Minibinder design against the copper chaperone PCu(A)C

The target was PCu(A)C, a copper chaperone from Alphaproteobacteria, represented by a sequence that may be a single domain of the protein: MSIRYLNSNTLHFTAMIALAVIVFGGHAQAAGVTVSNGWIRKLPANLPAAGYFELHNGGDKAVSLTGANSPACGMLMLHQSKDIGGMEHMSDVASVDVAAGKTVTFAPGGYHLMCMHPGPALQIGAKVPVTLNFRGGTKVVADFAVRNAGGK

The starting design was a helical minibinder of 90 residues: DEDVFDELKSVIFELFEQFIDKLQKIKKSSKSGESEEKKKKKAKELLKEFLEKLKKHLFEIKNSKKKFDGKSFKKILNILENLVKIIFEN

This is the structural model for those sequences.
């Protein structure tokens, strides 16, 4: 048994695993939080756009999403869909909590980002950066794919 | 009057998101034997509901004594026309 290979192989394997996690991005990650499958539904005529994504907390403590911004939006807000036939307003959401090891999905009919005053960068087929802000000051930037009203 | 127009855009956005969510549920229905004709009928009823809610909100905004001019009315008509086109493309 050659002593020369055991320690060297262990170090290289560990380094490659860490590097592979960084390189295989369709994801954006900070502080154990992963943002994936980000997309924006563009509507015609300067209607607000809707942002959707998956938010996974791979860390060991709860995290709280408190806001968002993008240069493609005059304002980007956390919202939750409501039945407009009722007496309630569209509800601004102050924060979305994600427990350790859990995933929260922003999908049609639930939570979404509301992009008010969409700018010229918000074009079907483009990707736009979205910054997610967390309690405590952590930020995660992810590319969101701009799609038509049908999700394509 | 820009604030009124943004409020109307937000209402249209929420109604449209609810409509699309319900329409996707109809498309994903796994009921054995459900015909495409039955799904189209459900979608037409859903479209009617969306349009009636939209008319109600337009009427309420008109009656709120907020300023509405011909330019604002044309913008609203363009929004509705484009929404109808989107619905028929999906």
């Amino acid at each position: 048994m050659s002593i020369r290979y055991l320690n060297s192989n262990t170090l290289h394997f560990t380094a490659m695993i860490a590097l592979a996690v960084i390189v295989f991005g369709g994801h954006a990650q900070a502080a154990g939080v992963t943002v994936s499958n980000g997309w924006i539904r563009k509507l015609p005529a300067n209607l607000p756009a809707a942002g959707y994504f998956e938010l996974h907390n791979g860390g060991d403590k709860a995290v709280s999403l408190t806001g968002a911004n993008s240069p493609a939006c005059g304002m980007l807000m956390l919202h939750q869909s409501k039945d407009i036939g009722g007496m309630e307003h569209m509800s601004d959401v102050a924060s979305v909590d994600v427990a350790a090891g859990k995933t929260v999905t922003f999908a049609p009919g639930g939570y979404h980002l509301m992009c008010m005053h969409p700018g010229p960068a918000l074009q079907i087929g483009a990707k736009v950066p979205v910054t997610l802000n967390f309690r405590g000051g952590t930020k995660v930037v992810a590319d969101f794919a701009v799609r038509n009203a049908g999700g394509k | 009057d820009e604030d009124v127009f943004d409020e109307l855009k937000s209402v249209i956005f929420e109604l449209f998101e609810q409509f699309i969510d319900k329409l996707q549920k109809i498309k994903k229905s796994s009921k054995s034997g459900e015909s495409e004709e039955k799904k189209k009928k459900k979608a037409k009823e859903l479209l009617k509901e969306f349009l009636e809610k939209l008319k109600k909100h337009l009427f309420e905004i008109k009656n709120s004594k907020k300023k509405f001019d011909g330019k604002s009315f044309k913008k609203i008509l363009n929004i509705l026309e484009n929404l109808v086109k989107i619905i028929f493309e999906n």

The target's site combined strands bearing R41, Y52, M90, H112 and M114 with a largely nonpolar loop from L43 to P48 and a tail from N148 to K152. The binder's first helix lay across the strands, and its third helix met the loop. Each variant was made from the best design so far, the incumbent, and compared with it. All structures, and all gains or losses in binding, were computed rather than measured.

The predicted effect of K9→D with I12→A was stronger binding. Binder K9, just before the first helix, had rested against target L47 and P48, and binder I12 against L47. Neither replacement kept a steady contact. The pose shifted, bringing binder F5 and F16 onto target L47 and binder I20 onto target A149, while binder D6 lost its contacts. Shorter side chains may have let the helix settle differently against the loop. This variant became the incumbent.

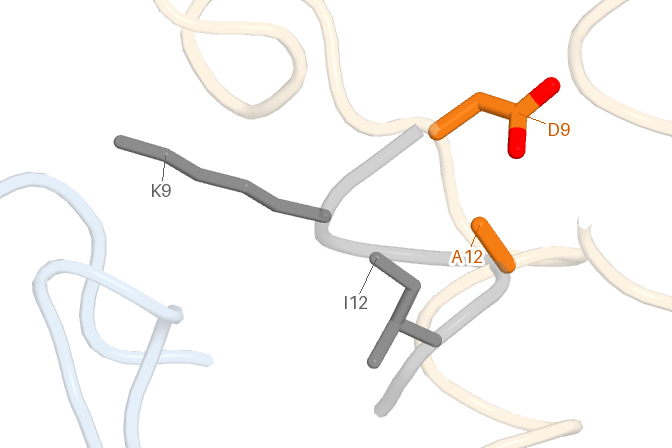
K9→D and I12→A with the old binder laid onto the new pose, old side chains gray and new ones orange; target residues, blue in other close-ups, are too distant to be drawn. Only one of the repeated predictions is pictured each time, with dashes for its possible hydrogen bonds; the text counts only contacts that most of the models share.

The variant with I20→A and I87→V was predicted to bind far more tightly than the incumbent. Binder A20 kept contact with target R41 but gave up A149, while binder V87, in the third helix, settled against target A149 and G150, where isoleucine had only grazed G150. Binder E14 gained a hydrogen bond to target H112, and binder E17 gained contact with target A50 and Y52. Trimming both side chains plausibly allowed a closer fit, and both swaps were carried forward.

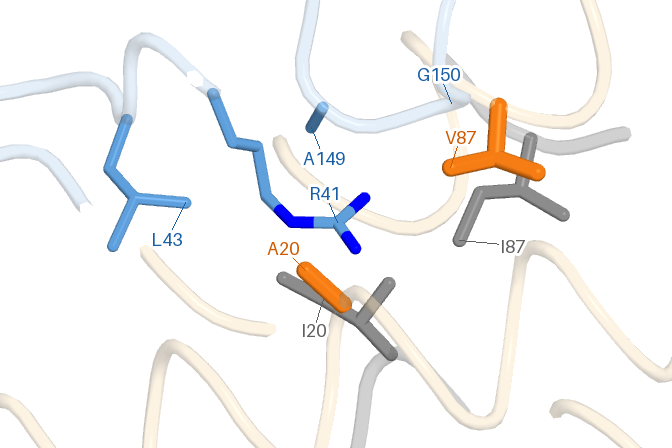
I20→A and I87→V with target R41, L43, A149 and G150.

E14→Q with I86→Y left a far weaker predicted binder, with no reliable pose. Binder E14 had hydrogen-bonded to target S81 and H112 and lain against M90, while binder I86 sat among target P44, N148 and A149. Losing the charge may have weakened those bonds, or the tyrosine ring may have been too bulky for its place.

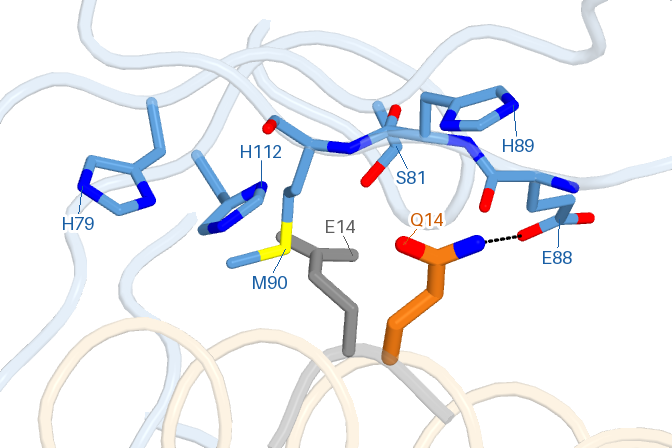
E14→Q with target S81, M90, H112 and their neighbors.

The binder with F13→A and E17→T was expected to bind less avidly than the incumbent. The ring of binder F13 had spanned target L43, P48, A49, A50, H112 and M114, whereas alanine reached only P48, M114 and M116. Binder T17 touched target A50 but lacked the glutamate's salt bridge to R41 and hydrogen bond to Y52. Either loss could explain the decline.

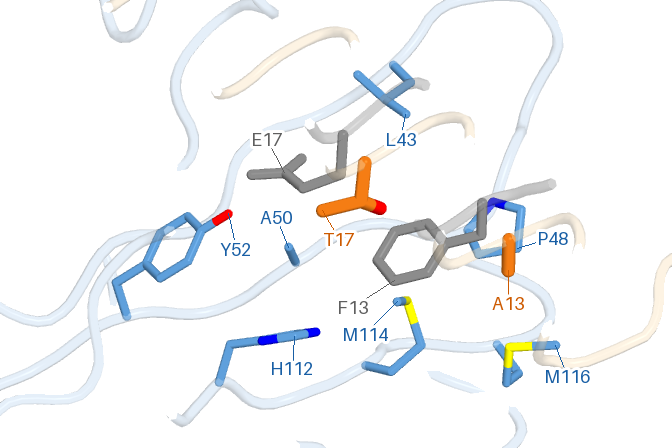
F13→A and E17→T with target P48, A50, Y52, M114 and nearby residues.

For F13→N with A20→L, the prediction was a large setback. The binder could not be placed with confidence. Asparagine put a polar amide on the mostly nonpolar patch that binder F13 had covered, and leucine restored bulk beside target R41, where the incumbent had done well with alanine.

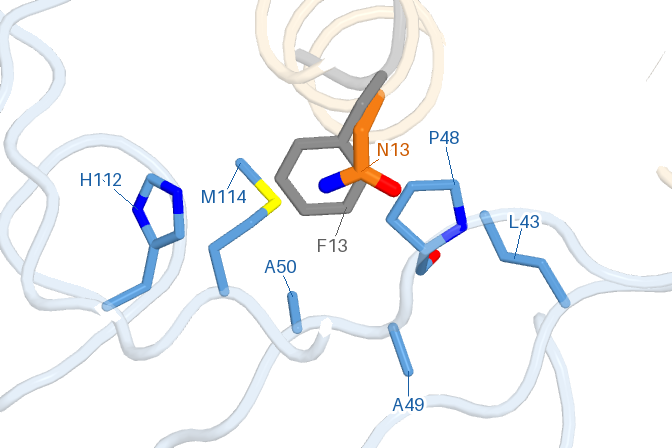
F13→N with target L43, P48, A49, A50, H112 and M114.

When it came to F5→R with D21→E, modelled binding got much worse, and no dependable pose emerged. Binder F5, in the N-terminal loop, had leaned on target P48. Binder D21 had formed a salt bridge with target R41 and touched P108. Glutamate's extra length may have misplaced the charge, or arginine may have suited the nonpolar loop poorly.

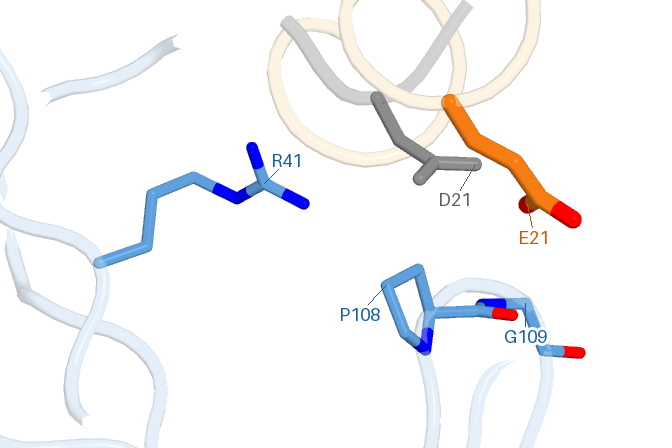
D21→E with target R41, P108 and G109.

The expected effect of F50→Y with N90→S was little change in binding. Binder position 50, in the second helix, had no steady target contact with either ring, and the binder's last residue only brushed target N148 and K152 before and after. The incumbent stayed.

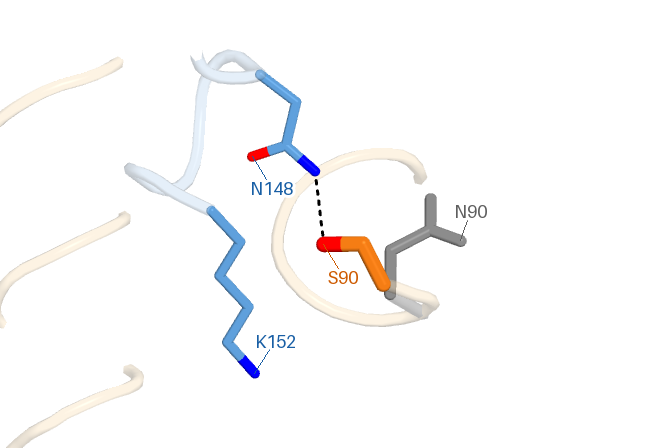
N90→S with target N148 and K152.

The variant with E14→Y and I79→G was predicted to bind far less tightly, and its pose was unresolved. A large ring replaced the binder carboxylate that had bonded to target S81 and H112. Glycine removed the side chain resting on target A45 and L47, and may also have loosened the binder's third helix.

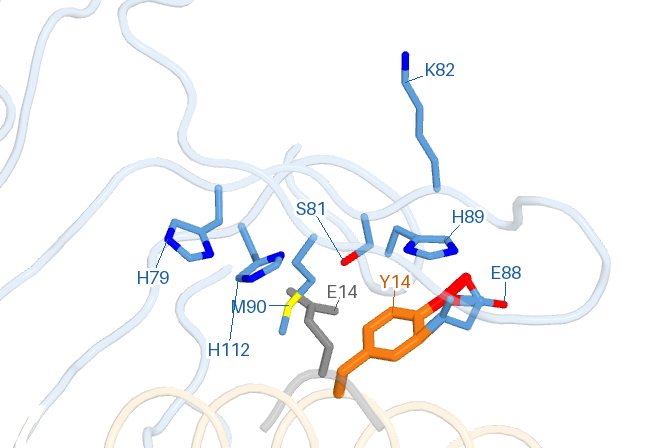
E14→Y with target H79, S81, E88, M90, H112 and their neighbors.

Q24→I with E34→L left a weaker predicted binder. Binder I24, in the first helix, still touched target G150 but could not make the glutamine's hydrogen bond to R41. Binder E17 and A20 also lost some packing, and binder E14 came close to the like-charged target E88. Binder position 34 had no steady target contact either way, so the lost bond seemed the likelier cause.

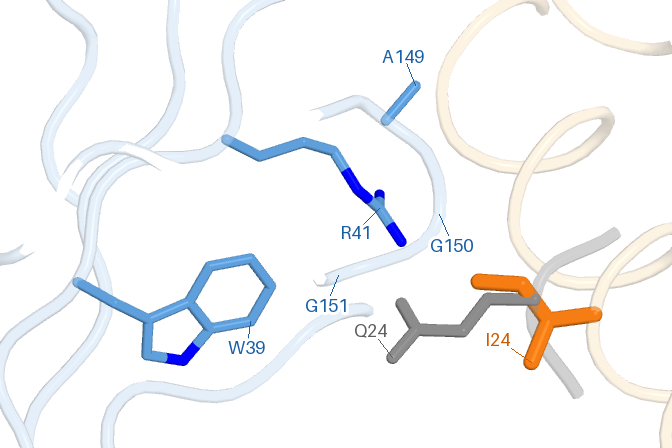
Q24→I with target W39, R41 and A149 to G151.

The binder with F5→A and Q18→S was expected to bind less avidly. Binder A5 lost the contact with target P48 and only skimmed A45 and N46. Binder Q18 had hydrogen-bonded to target E88, which the shorter serine scarcely reached. A new contact between binder H57 and target M87 apparently did not compensate.

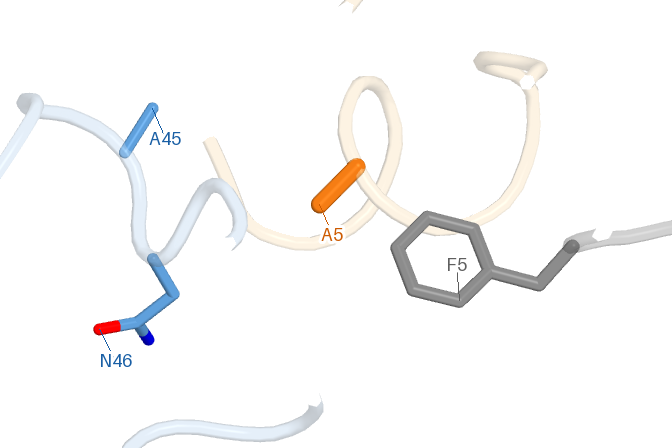
F5→A with target A45 and N46, the old binder laid onto the new pose.

For F16→Q with Q24→N, the computed outcome was a severe setback, without a trustworthy pose. Glutamine replaced the binder's nonpolar contact with target L47 with a polar one. Asparagine kept the amide at binder position 24 but, being a carbon shorter, may have failed to reach target R41.

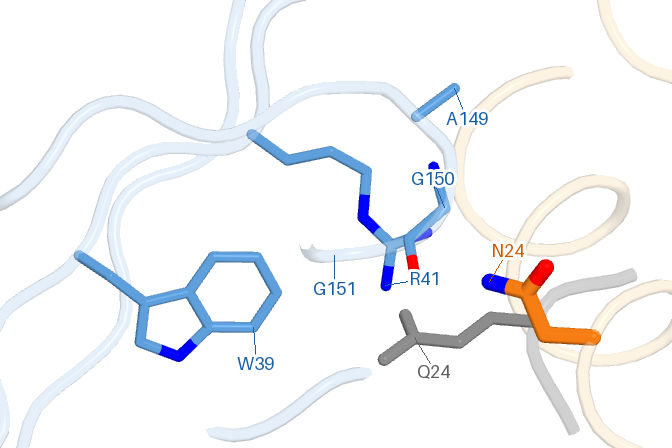
Q24→N with target W39, R41 and A149 to G151.

With F5→V and K85→E, predicted binding stayed about where it was. Binder V5 left target P48 and made only light contact with A45, N46 and L47, while binder position 85 had no steady contact with either charge. The ring at position 5 thus seemed dispensable, which pointed to Q18→S in the earlier pairing with F5→A, though without proving it. The incumbent was kept.

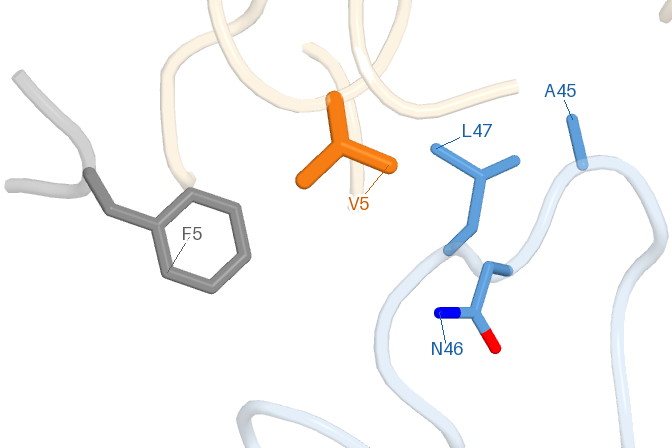
F5→V with target A45, N46 and L47, the old binder laid onto the new pose.

The predicted effect of E14→V with Q24→V was weaker binding. The binder's new valines still touched target M90 and G150 respectively, but the hydrogen bonds to target S81, H112 and R41 were gone. Binder D21 also lost its salt bridge to target R41. Nonpolar contact alone seemed a poor substitute for these polar interactions.

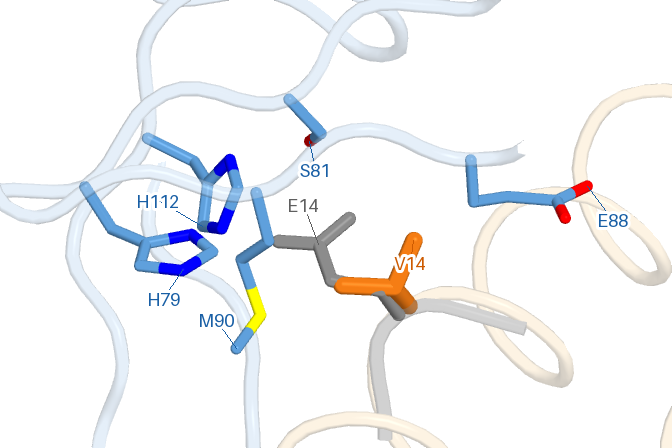
E14→V with target H79, S81, E88, M90 and H112.

The variant with F16→L and K53→Y was predicted to bind less tightly. Binder L16 still met target L47. Binder Y53, in the second helix, made new contacts with target I84, G85 and M87, including a hydrogen bond to the backbone of I84. Meanwhile binder I79 lost target A45 and binder I86 lost target A149, so the new foothold may have come at the third helix's expense.

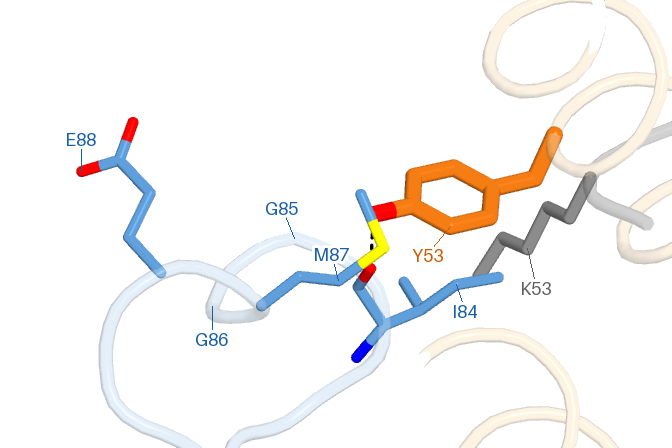
K53→Y with target I84, G85, G86, M87 and E88.

F5→Y with E17→D left a much weaker predicted binder. Binder Y5 had no steady target contact. Binder D17 kept the salt bridge to target R41 and the hydrogen bond to Y52, but lost the glutamate's packing against R41, A50 and Y52, and binder V87 slipped off target A149. Side-chain length may matter at position 17 as well as charge, although the contacts did not fully explain so large a drop.

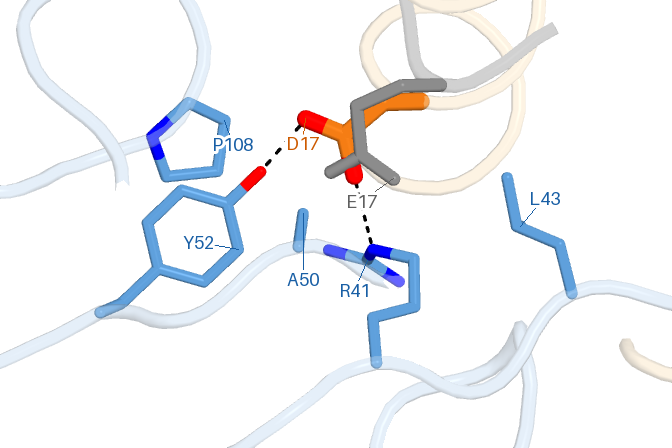
E17→D with target R41, L43, A50, Y52 and P108.

The binder with F13→L and L83→A was expected to bind far less avidly, and no convincing pose was found. Leucine kept binder position 13 nonpolar but lacked the broad, flat ring. Alanine at binder position 83 shortened a side chain that had rested on target P44, so both helices probably lost support at once.

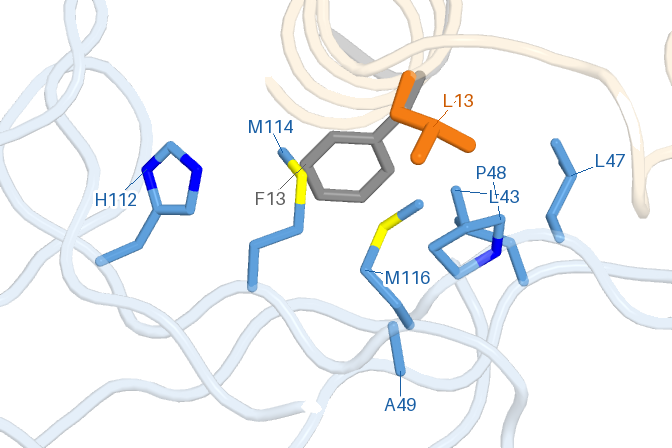
F13→L with target L43, L47, P48, M114 and nearby residues.

For Q18→N with Q24→I, the prediction was a major setback. Binder N18 still hydrogen-bonded to target E88, but binder I24 again lacked the bond to R41. Binder E14 lost its bond to target H112 and approached E88, and binder E17 lost contact with target A50 and Y52. The drop exceeded that of Q24→I with E34→L, hinting that the shorter amide at position 18 added to the cost.

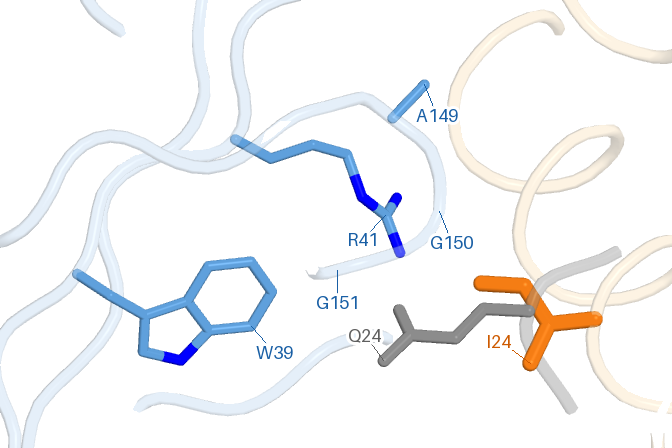
Q24→I with target W39, R41 and A149 to G151.

When it came to I79→V with N82→E, modelled binding got better. In the binder's third helix, V79 only grazed target P44, A45 and L47, while E82 rested against P44, which asparagine had hardly touched. Binder F13 traded target L43, A49 and A50 for L47 and M116. With no new salt bridge, the gain may have come from a better fit along the loop, though neither swap could be credited alone. This variant became the incumbent.

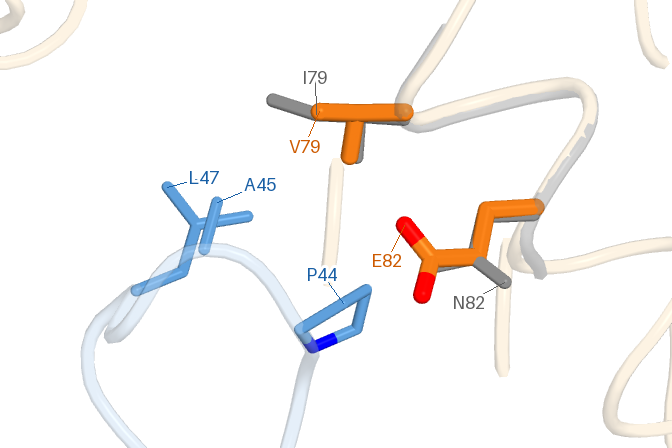
I79→V and N82→E with target P44, A45 and L47.

That last variant was the best overall, with a confidently modelled interface and far better predicted binding than the start. It carried K9→D, I12→A, I20→A, I79→V, N82→E and I87→V: DEDVFDELDSVAFELFEQFADKLQKIKKSSKSGESEEKKKKKAKELLKEFLEKLKKHLFEIKNSKKKFDGKSFKKILNVLEELVKIVFEN

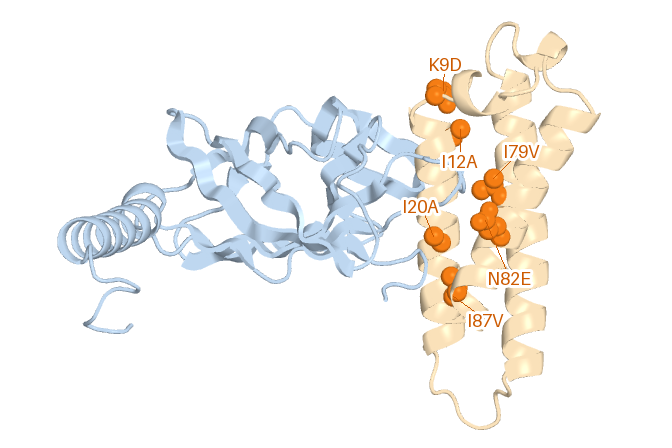
The whole final complex, with the target pale blue, the binder pale orange and side chains that differ from the start as orange spheres.

The predictions favored a first helix offering both nonpolar and polar contacts, although swaps always came in pairs and each position's role is an inference. Phenylalanines at binder positions 13 and 16 covered the target's loop around L47. Binder E17, D21 and Q24 engaged target R41, with E17 also bonding to Y52, while binder E14 bonded to target S81 and H112 and binder Q18 lay beside target E88. Small side chains were favored at binder positions 12 and 20, along with aspartate at 9. In the third helix, the preferred set was V79, E82, L83 and I86 along the target's P44 loop, with V87 against target A149 and G150.

The predictions argued against replacing either phenylalanine, against nonpolar residues at binder positions 14 and 24, and against changing the length of the side chains around target R41 once A20 was in place, even with charge or amide preserved. Binder positions 50, 85 and 90 appeared tolerant of the swaps tried, and position 5 accepted valine.